Designing a minibinder for staphylococcal replication initiator protein A

The target is replication initiator protein A from Staphylococcus, or possibly one domain of it: MNDKKLTYPNNHTNHSNHDNSNFNNEALKFQLLEELPQSIQNYLSNFEVTEIEIIKTVLLKAKTSFNNTIDSYYLLEDMEIEILHVLKRFKAILIQKNETVEAMQGYLMKSLKSEFAEMHTLNKRRDHLPITSLFNQ

The starting design is a helical minibinder of 85 residues: SEPLPERARRMLRFFLERLGFDLDEFSDEEIDEALLDPNFDLDEAARRFEALVEGARSRGLTEYAETFAQVRRRILELRERRRAQ

Predicted complex (target, then binder):
């Protein structure tokens, strides 16, 4: 028997008075995030809408800019792990320095491009090695 | 019952994850079965999606309104299935 259960949270569904503002928040997050890989959606869903807008814009620009510098083309799905790694470090730095997403856009852009370049370098090396030697290391 | 269109399927999962559920490894059938649990408030979920439909319609977001309506219809179907058990 499958033990998977969902229990509706025991929170009041009628918060202080703004069902329409709750609509804006959830609908806007879905609209912004639905095209992104699932793990990135899950991580970013905890940011505020305005933060998500900025991060998504920077992410897409970084992907496009990076792809324009190489002979290959990566989809976001191809870089999912790298993107998550950068985003987690970025969040940690925002907290550590008490900075806003808006103020740190340049740092995020540079971090993404650096991570993509490292991934690409490793991919090119991996293409020239037997797959078993990569797993044995 | 008909499978949800992909966008509606993703919206339902997004909604549940925002409520705090971890849907890792859940199939769509497992989600439907979990929603039949009497402890899950299907009436509140239906109200939430009705508000989303009306909000989307009032803003001219017809494709999103249809997506939210598809989720609401599934929620109402599950409510009827629960009542029939």
């Amino acid at each position: 028997m499958n033990d998977k259960k969902l229990t509706y949270p025991n929170n009041h569904t009628n918060h202080s008075n703004h069902d329409n503002s709750n609509f804006n928040n959830e609908a806007l997050k879905f609209q912004l995030l639905e095209e992104l890989p699932q793990s990135i959606q899950n991580y970013l869903s905890n940011f505020e809408v305005t933060e998500i807008e900025i991060i998504k814009t920077v992410l897409l620009k970084a992907k496009t800019s990076f792809n324009n510098t190489i002979d290959s083309y990566y989809l976001l799905e191809d870089m999912e792990i790298e993107i998550l790694h950068v985003l987690k470090r970025f969040k940690a730095i925002l907290i550590q320095k008490n900075e806003t997403v808006e103020a740190m856009q340049g740092y995020l852009m540079k971090s993404l491009k650096s991570e993509f370049a490292e991934m690409h370098t490793l991919n090119k090396r991996r293409d020239h090695l037997p797959i078993t030697s990569l797993f044995n290391q | 019952s008909e499978p949800l269109p992909e966008r509606a399927r993703r919206m339902l999962r997004f909604f549940l994850e925002r409520l705090g559920f971890d849907l890792d490894e859940f199939s769509d059938e497992e989600i439907d079965e979990a929603l039949l649990d009497p402890n899950f408030d299907l009436d509140e979920a239906a109200r939430r999606f009705e508000a989303l439909v009306e909000g989307a319609r009032s803003r001219g977001l017809t494709e999103y309104a249809e997506t939210f309506a598809q989720v609401r219809r599934r929620i109402l179907e599950l409510r009827e299935r629960r009542r029939a058990q």

The site on the target is mostly helical. Hydrophobic F23, A27, F30 and L33 lie among charged E26, K29 and E34 and polar residues such as Q31, Q41, N42, S45 and N46, while a loop contributes L6, Y8 and P9.

All structures and binding changes here are computed predictions, not experimental observations. Each variant is built on, and compared with, the best design so far, called the baseline. Replacements are always in the binder.

The first variant combines M11I in helix 1 with R48Q in helix 3. The starting design cannot be placed reliably on the target, so what its residues touch is unknown. Relative to the baseline, the pair seems to leave predicted complex formation about the same. Neither a branched hydrophobic residue nor the loss of a positive charge settles the placement here, and the starting design stays.

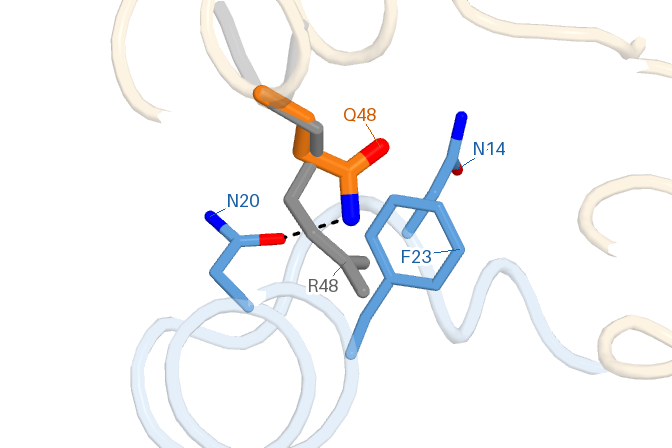
R48Q near target N14, N20 and F23, with the old binder laid onto the new pose, the old side chain gray, the new one orange and target residues blue. Each close-up shows one of several predicted models, with close polar atoms joined by dashes; some don't hold up in repeat predictions, and the text doesn't count them.

Next come R18G in helix 1 and R59H in helix 3, replacing two arginines with no known partners. Put simply, the pair is predicted to make the binder stick less tightly. There is still no trustworthy pose to explain why, though glycine tends to destabilize helices and may do so here.

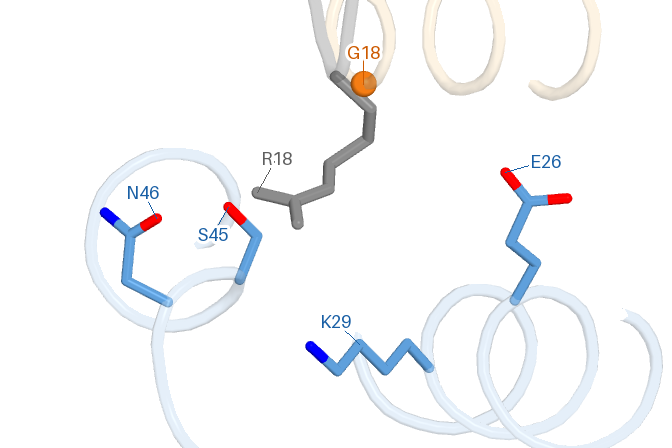
R18G with target E26, K29, S45 and N46.

F26A removes an aromatic ring from a binder loop, while A34W adds a larger one to helix 2. The old contacts are again unknown. This variant is expected to bind more loosely than the baseline. Its placement remains uncertain, but opening a hole in one spot and adding bulk in another could disturb the binder's own packing.

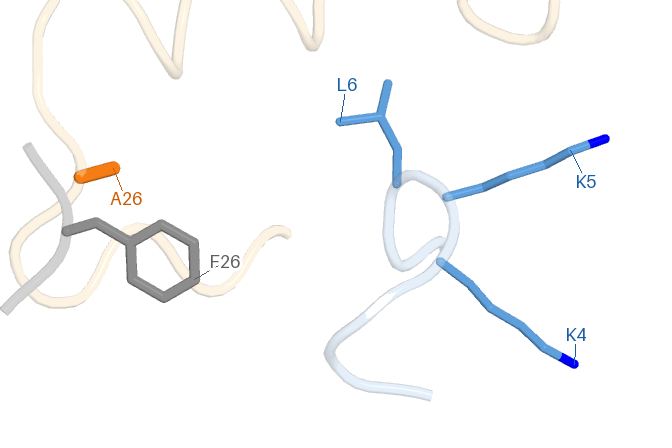
F26A with target K4, K5 and L6.

R10E and M11K alter neighbors in helix 1, reversing one charge and introducing another where no contacts are established. The variant's affinity is estimated to be lower than the baseline's. No dependable pose emerges, and the effects of the two charge changes cannot be separated.

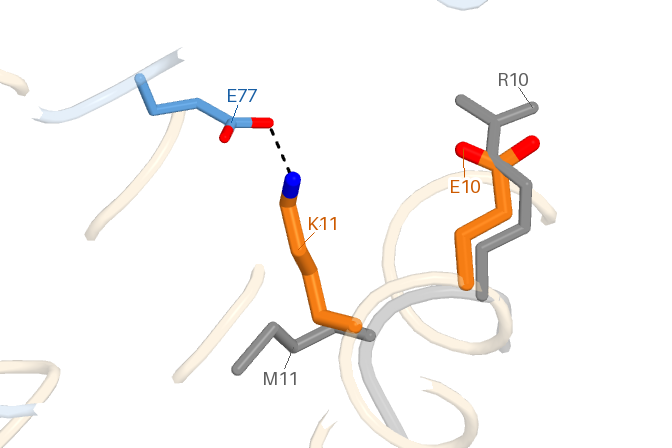
R10E and M11K with target E77, the old binder laid onto the new pose.

R7Y puts an aromatic ring in helix 1, and F26G strips the side chain from the loop phenylalanine. Neither old residue has a known partner. Predicted binding with this pair worsens. There are no reliable contacts to account for it, and the starting design remains the baseline.

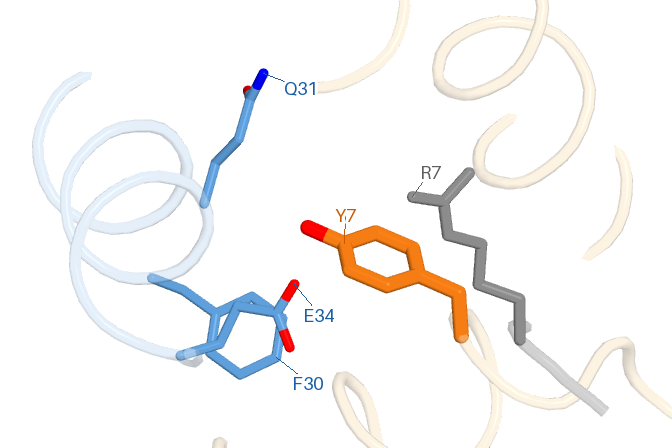
R7Y with target F30, Q31 and E34, the old binder laid onto the new pose.

E17R turns an acidic residue of helix 1, its contacts also unknown, into a basic one. The prediction is a far better binder than the baseline. The complex now has a well-defined pose, with R17 resting against target Q38. No salt bridge appears at this position, so the benefit may come from removing a glutamate that is costly to bury or that repels the site's acidic residues. E17R is carried forward.

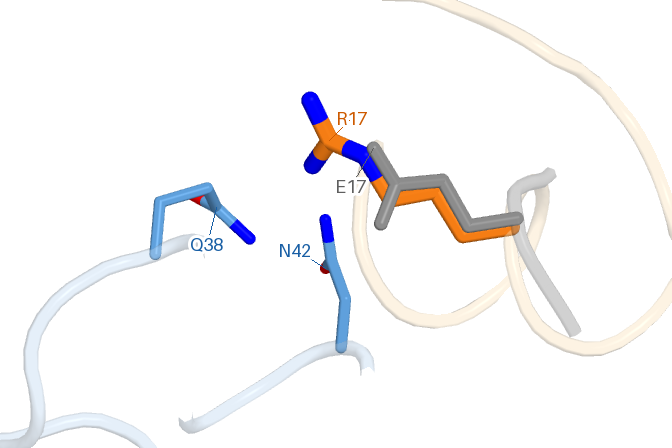
E17R with target Q38 and N42.

The next variant pairs R17F with R48K. In the baseline, R17 lies against target Q38, while R48 in helix 3 forms a salt bridge with target D19 and leans on target F23. The pair is predicted to favor complex formation, and both replacements are kept.

In a shifted pose, F17 meets target N42, and K48 keeps target F23 but loses the salt bridge. Binder F15 gains target E26 and A27, while binder F21 leaves target L6, T7 and Y8. Position 17 apparently needs no positive charge. A better fit of helix 1 may explain the gain, but neither replacement can take sole credit.

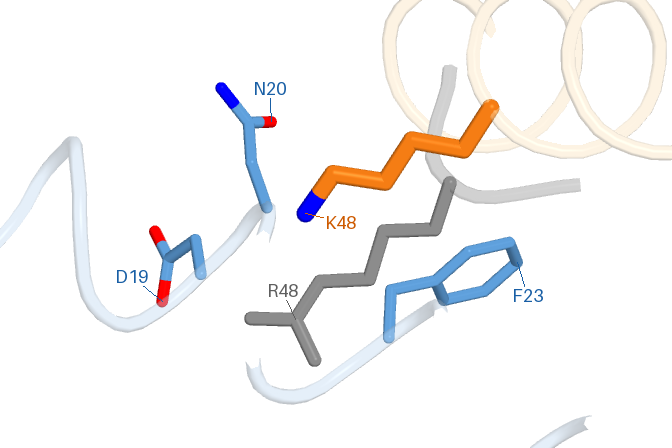
R48K with target D19, N20 and F23.

K48F replaces the lysine lying on target F23, and R72H changes a helix 4 residue with no lasting target contact. Together they are predicted to make the binder stick less tightly. F48 sits against target E26 instead, and the binder moves. Its F21 and F26 pick up target L6 and K4 respectively, but its F15 loses target F23 and A27, and its F49 also loses F23. The new loop contacts are probably poor compensation for that hydrophobic packing.

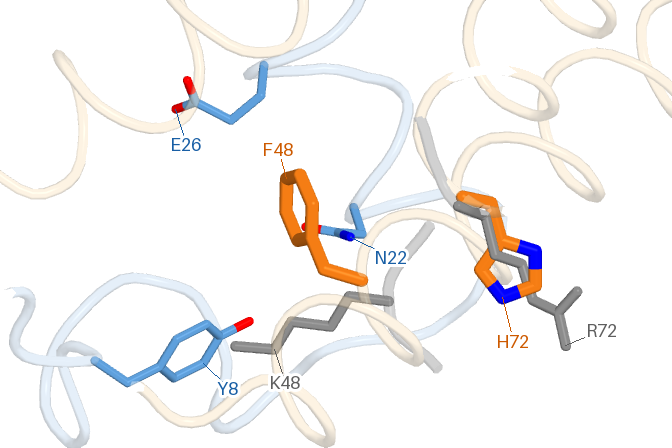
K48F and R72H with target Y8, N22 and E26, the old binder laid onto the new pose.

F14Y adds a hydroxyl to a helix 1 ring nestled among target K29, F30, L33, Q41 and S45. In the prediction, this binder is roughly on par with the baseline. The pose shifts, and Y14 hydrogen bonds to target E26, keeping F30, Q41 and S45 but giving up K29 and L33. The new bond may simply offset the lost packing, and F14 stays.

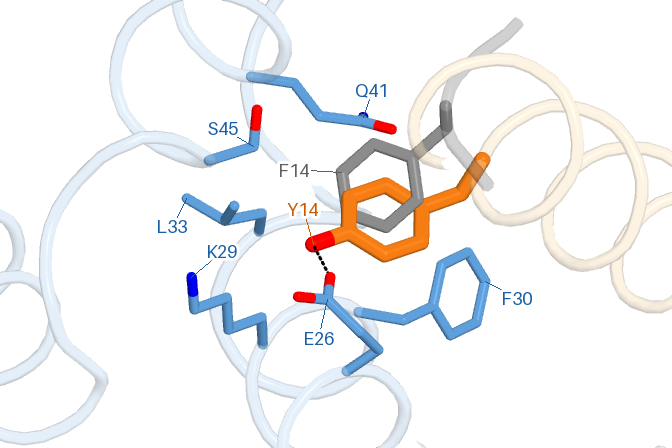
F14Y with target E26, K29, F30, L33, Q41 and S45.

F40W enlarges a loop residue that makes no consistent contact with the target, and F68Y modifies a helix 4 ring resting on target A27. This variant's affinity is estimated to be higher, making it the new baseline.

Y68 hydrogen bonds to target Q31, while W40 only grazes target P9. As the pose adjusts, binder R7, M11 and F21 gain packing against target E34, A27 and P9 respectively, and binder F14 loses target L33. A hydroxyl is a natural partner for a glutamine amide, but the gain could come from either replacement or from the repositioning.

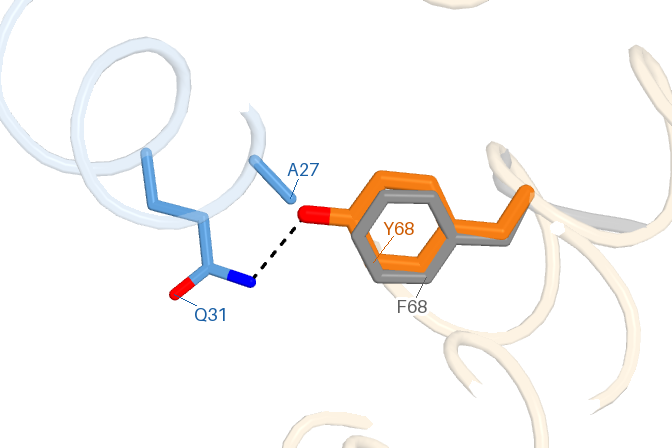
F68Y with target A27 and Q31, the old binder laid onto the new pose.

M11L changes the helix 1 methionine that touches target A27 and F30, and D24G changes a loop residue with no regular partner on the target. Modelled binding holds about steady, so neither is adopted. L11 keeps only F30. Binder D22 gains target K4, while binder F21 and F26 lose target P9 and L6. Leucine plausibly preserves enough hydrophobic contact to stand in for methionine.

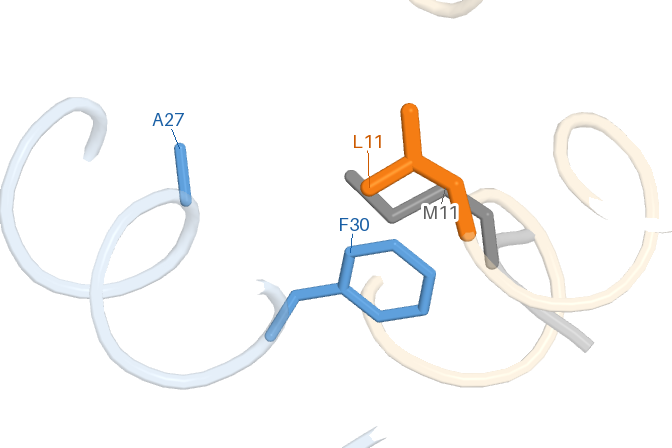
M11L with target A27 and F30.

M11K, now on its own, puts a charge in place of that same methionine beside target A27 and F30. The result is expected to be a far poorer binder, and it can no longer be placed with confidence. Lysine is similar in length, so the likely problem is burying its charged tip against a nonpolar patch. This may also have contributed to the earlier result with R10E and M11K.

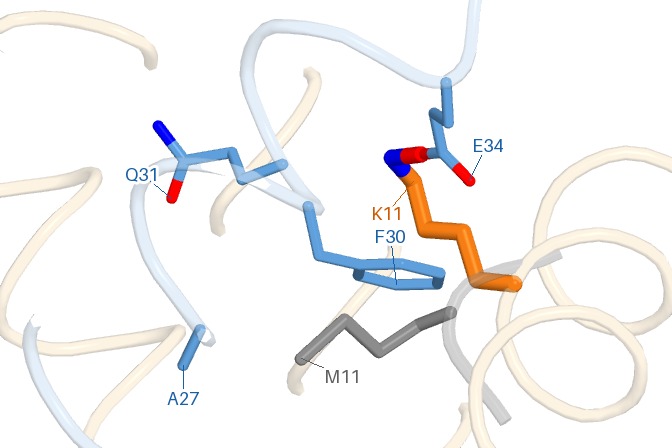
M11K with target A27, F30, Q31 and E34.

D24G also returns alone, removing the loop aspartate that has no stable hold on the target. Relative to the baseline, it seems to leave computed complex formation unaffected. G24 makes no lasting contact either, and binder M11 slips off target A27 at no evident cost. This side chain appears dispensable, and the baseline is unchanged.

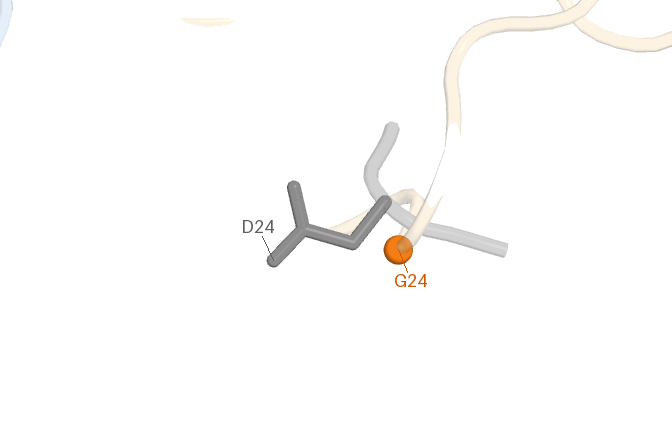
D24G, with no target residue close enough to be drawn.

Y64V shrinks a helix 4 tyrosine that lies against target F30, Q31 and E34 and hydrogen bonds to E34 and the backbone of Q31. Put simply, the binder is predicted to stick about as before. V64 merely brushes Q31, and binder M11 again loses target A27. The contacts do not explain why so much can go at so little cost. Y64 is retained.

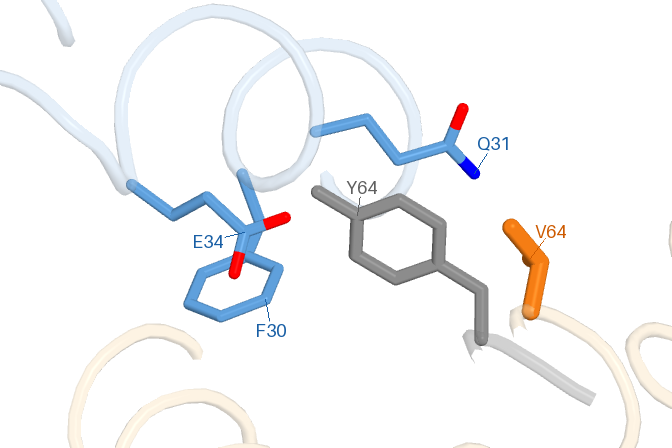
Y64V with target F30, Q31 and E34.

R7Y and F14Y place two tyrosines in helix 1. The old R7 rests on target F30 and forms a salt bridge with target E34, while F14 touches target K29, F30, Q41 and S45. This variant is predicted to bind far more loosely than the baseline, and its pose becomes unreliable. F14Y alone changed little, so suspicion falls on R7Y and the loss of its charge pairing. That comparison uses an earlier baseline, however, and the two tyrosines might be harmful in combination.

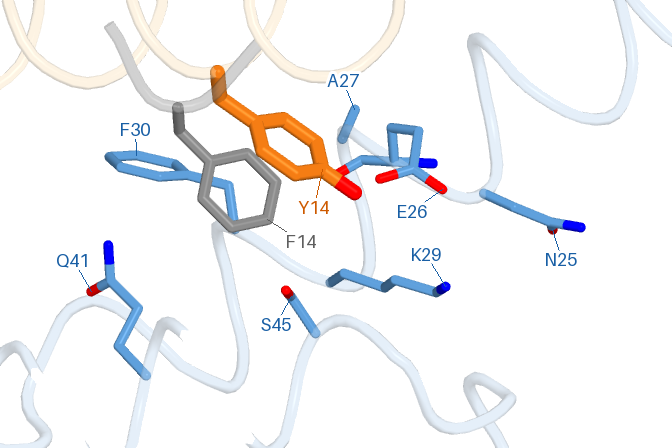
F14Y with target residues including E26, K29, F30, Q41 and S45, the variant laid onto the earlier design's pose.

E44I puts a hydrophobic side chain in helix 3, where the glutamate just skims target N20. The variant's affinity is estimated to be close to the baseline's. I44 finds no consistent partner, suggesting that the position is too peripheral to matter much, and the replacement is not kept.

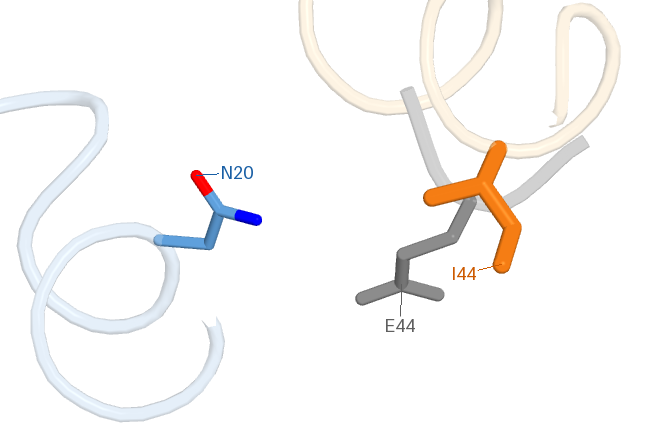
E44I with target N20.

The best design overall carries E17F, F40W, R48K and F68Y. It has a confidently modelled interface and is predicted to bind far better than the starting design.

Its sequence is: SEPLPERARRMLRFFLFRLGFDLDEFSDEEIDEALLDPNWDLDEAARKFEALVEGARSRGLTEYAETYAQVRRRILELRERRRAQ

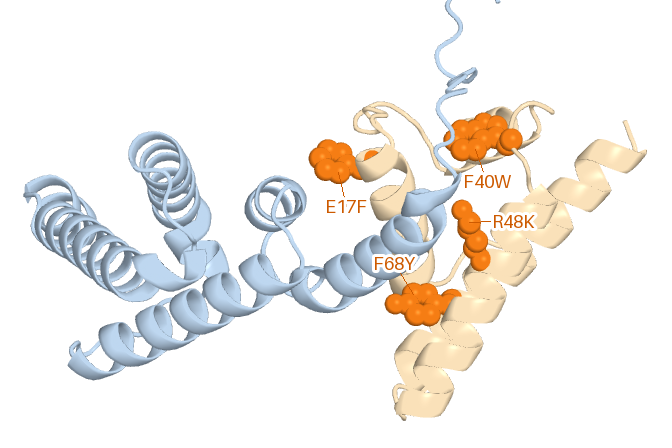
The whole final complex, with the target pale blue, the binder pale orange and the side chains that differ from the start as orange spheres.

The predictions favor a binder that covers target F23, A27 and F30 with hydrophobic side chains. Binder M11, F14 and F15 do this from helix 1, with K48, F49 and L52 gathering around target F23 from helix 3. Leucine appears acceptable at position 11, as does tyrosine at 14 when introduced alone.

Around that core, the favored design matches the target's polar groups. Binder R7 and R10 pair with target E34, and binder R18 pairs with target E26 and hydrogen bonds to S45 and N46, despite the like charge of target K29 nearby. Binder Y68 reaches target Q31, though its benefit is seen only alongside W40. Binder Y64 looks well connected, yet valine does about as well.

At binder position 17, the predictions prefer arginine to glutamate, and prefer phenylalanine further still when it comes with K48. They argue against lysine at 11 and, less certainly because those replacements came in pairs, against phenylalanine at 48, a small residue at 26, or giving up the arginines at 7, 10 and 18.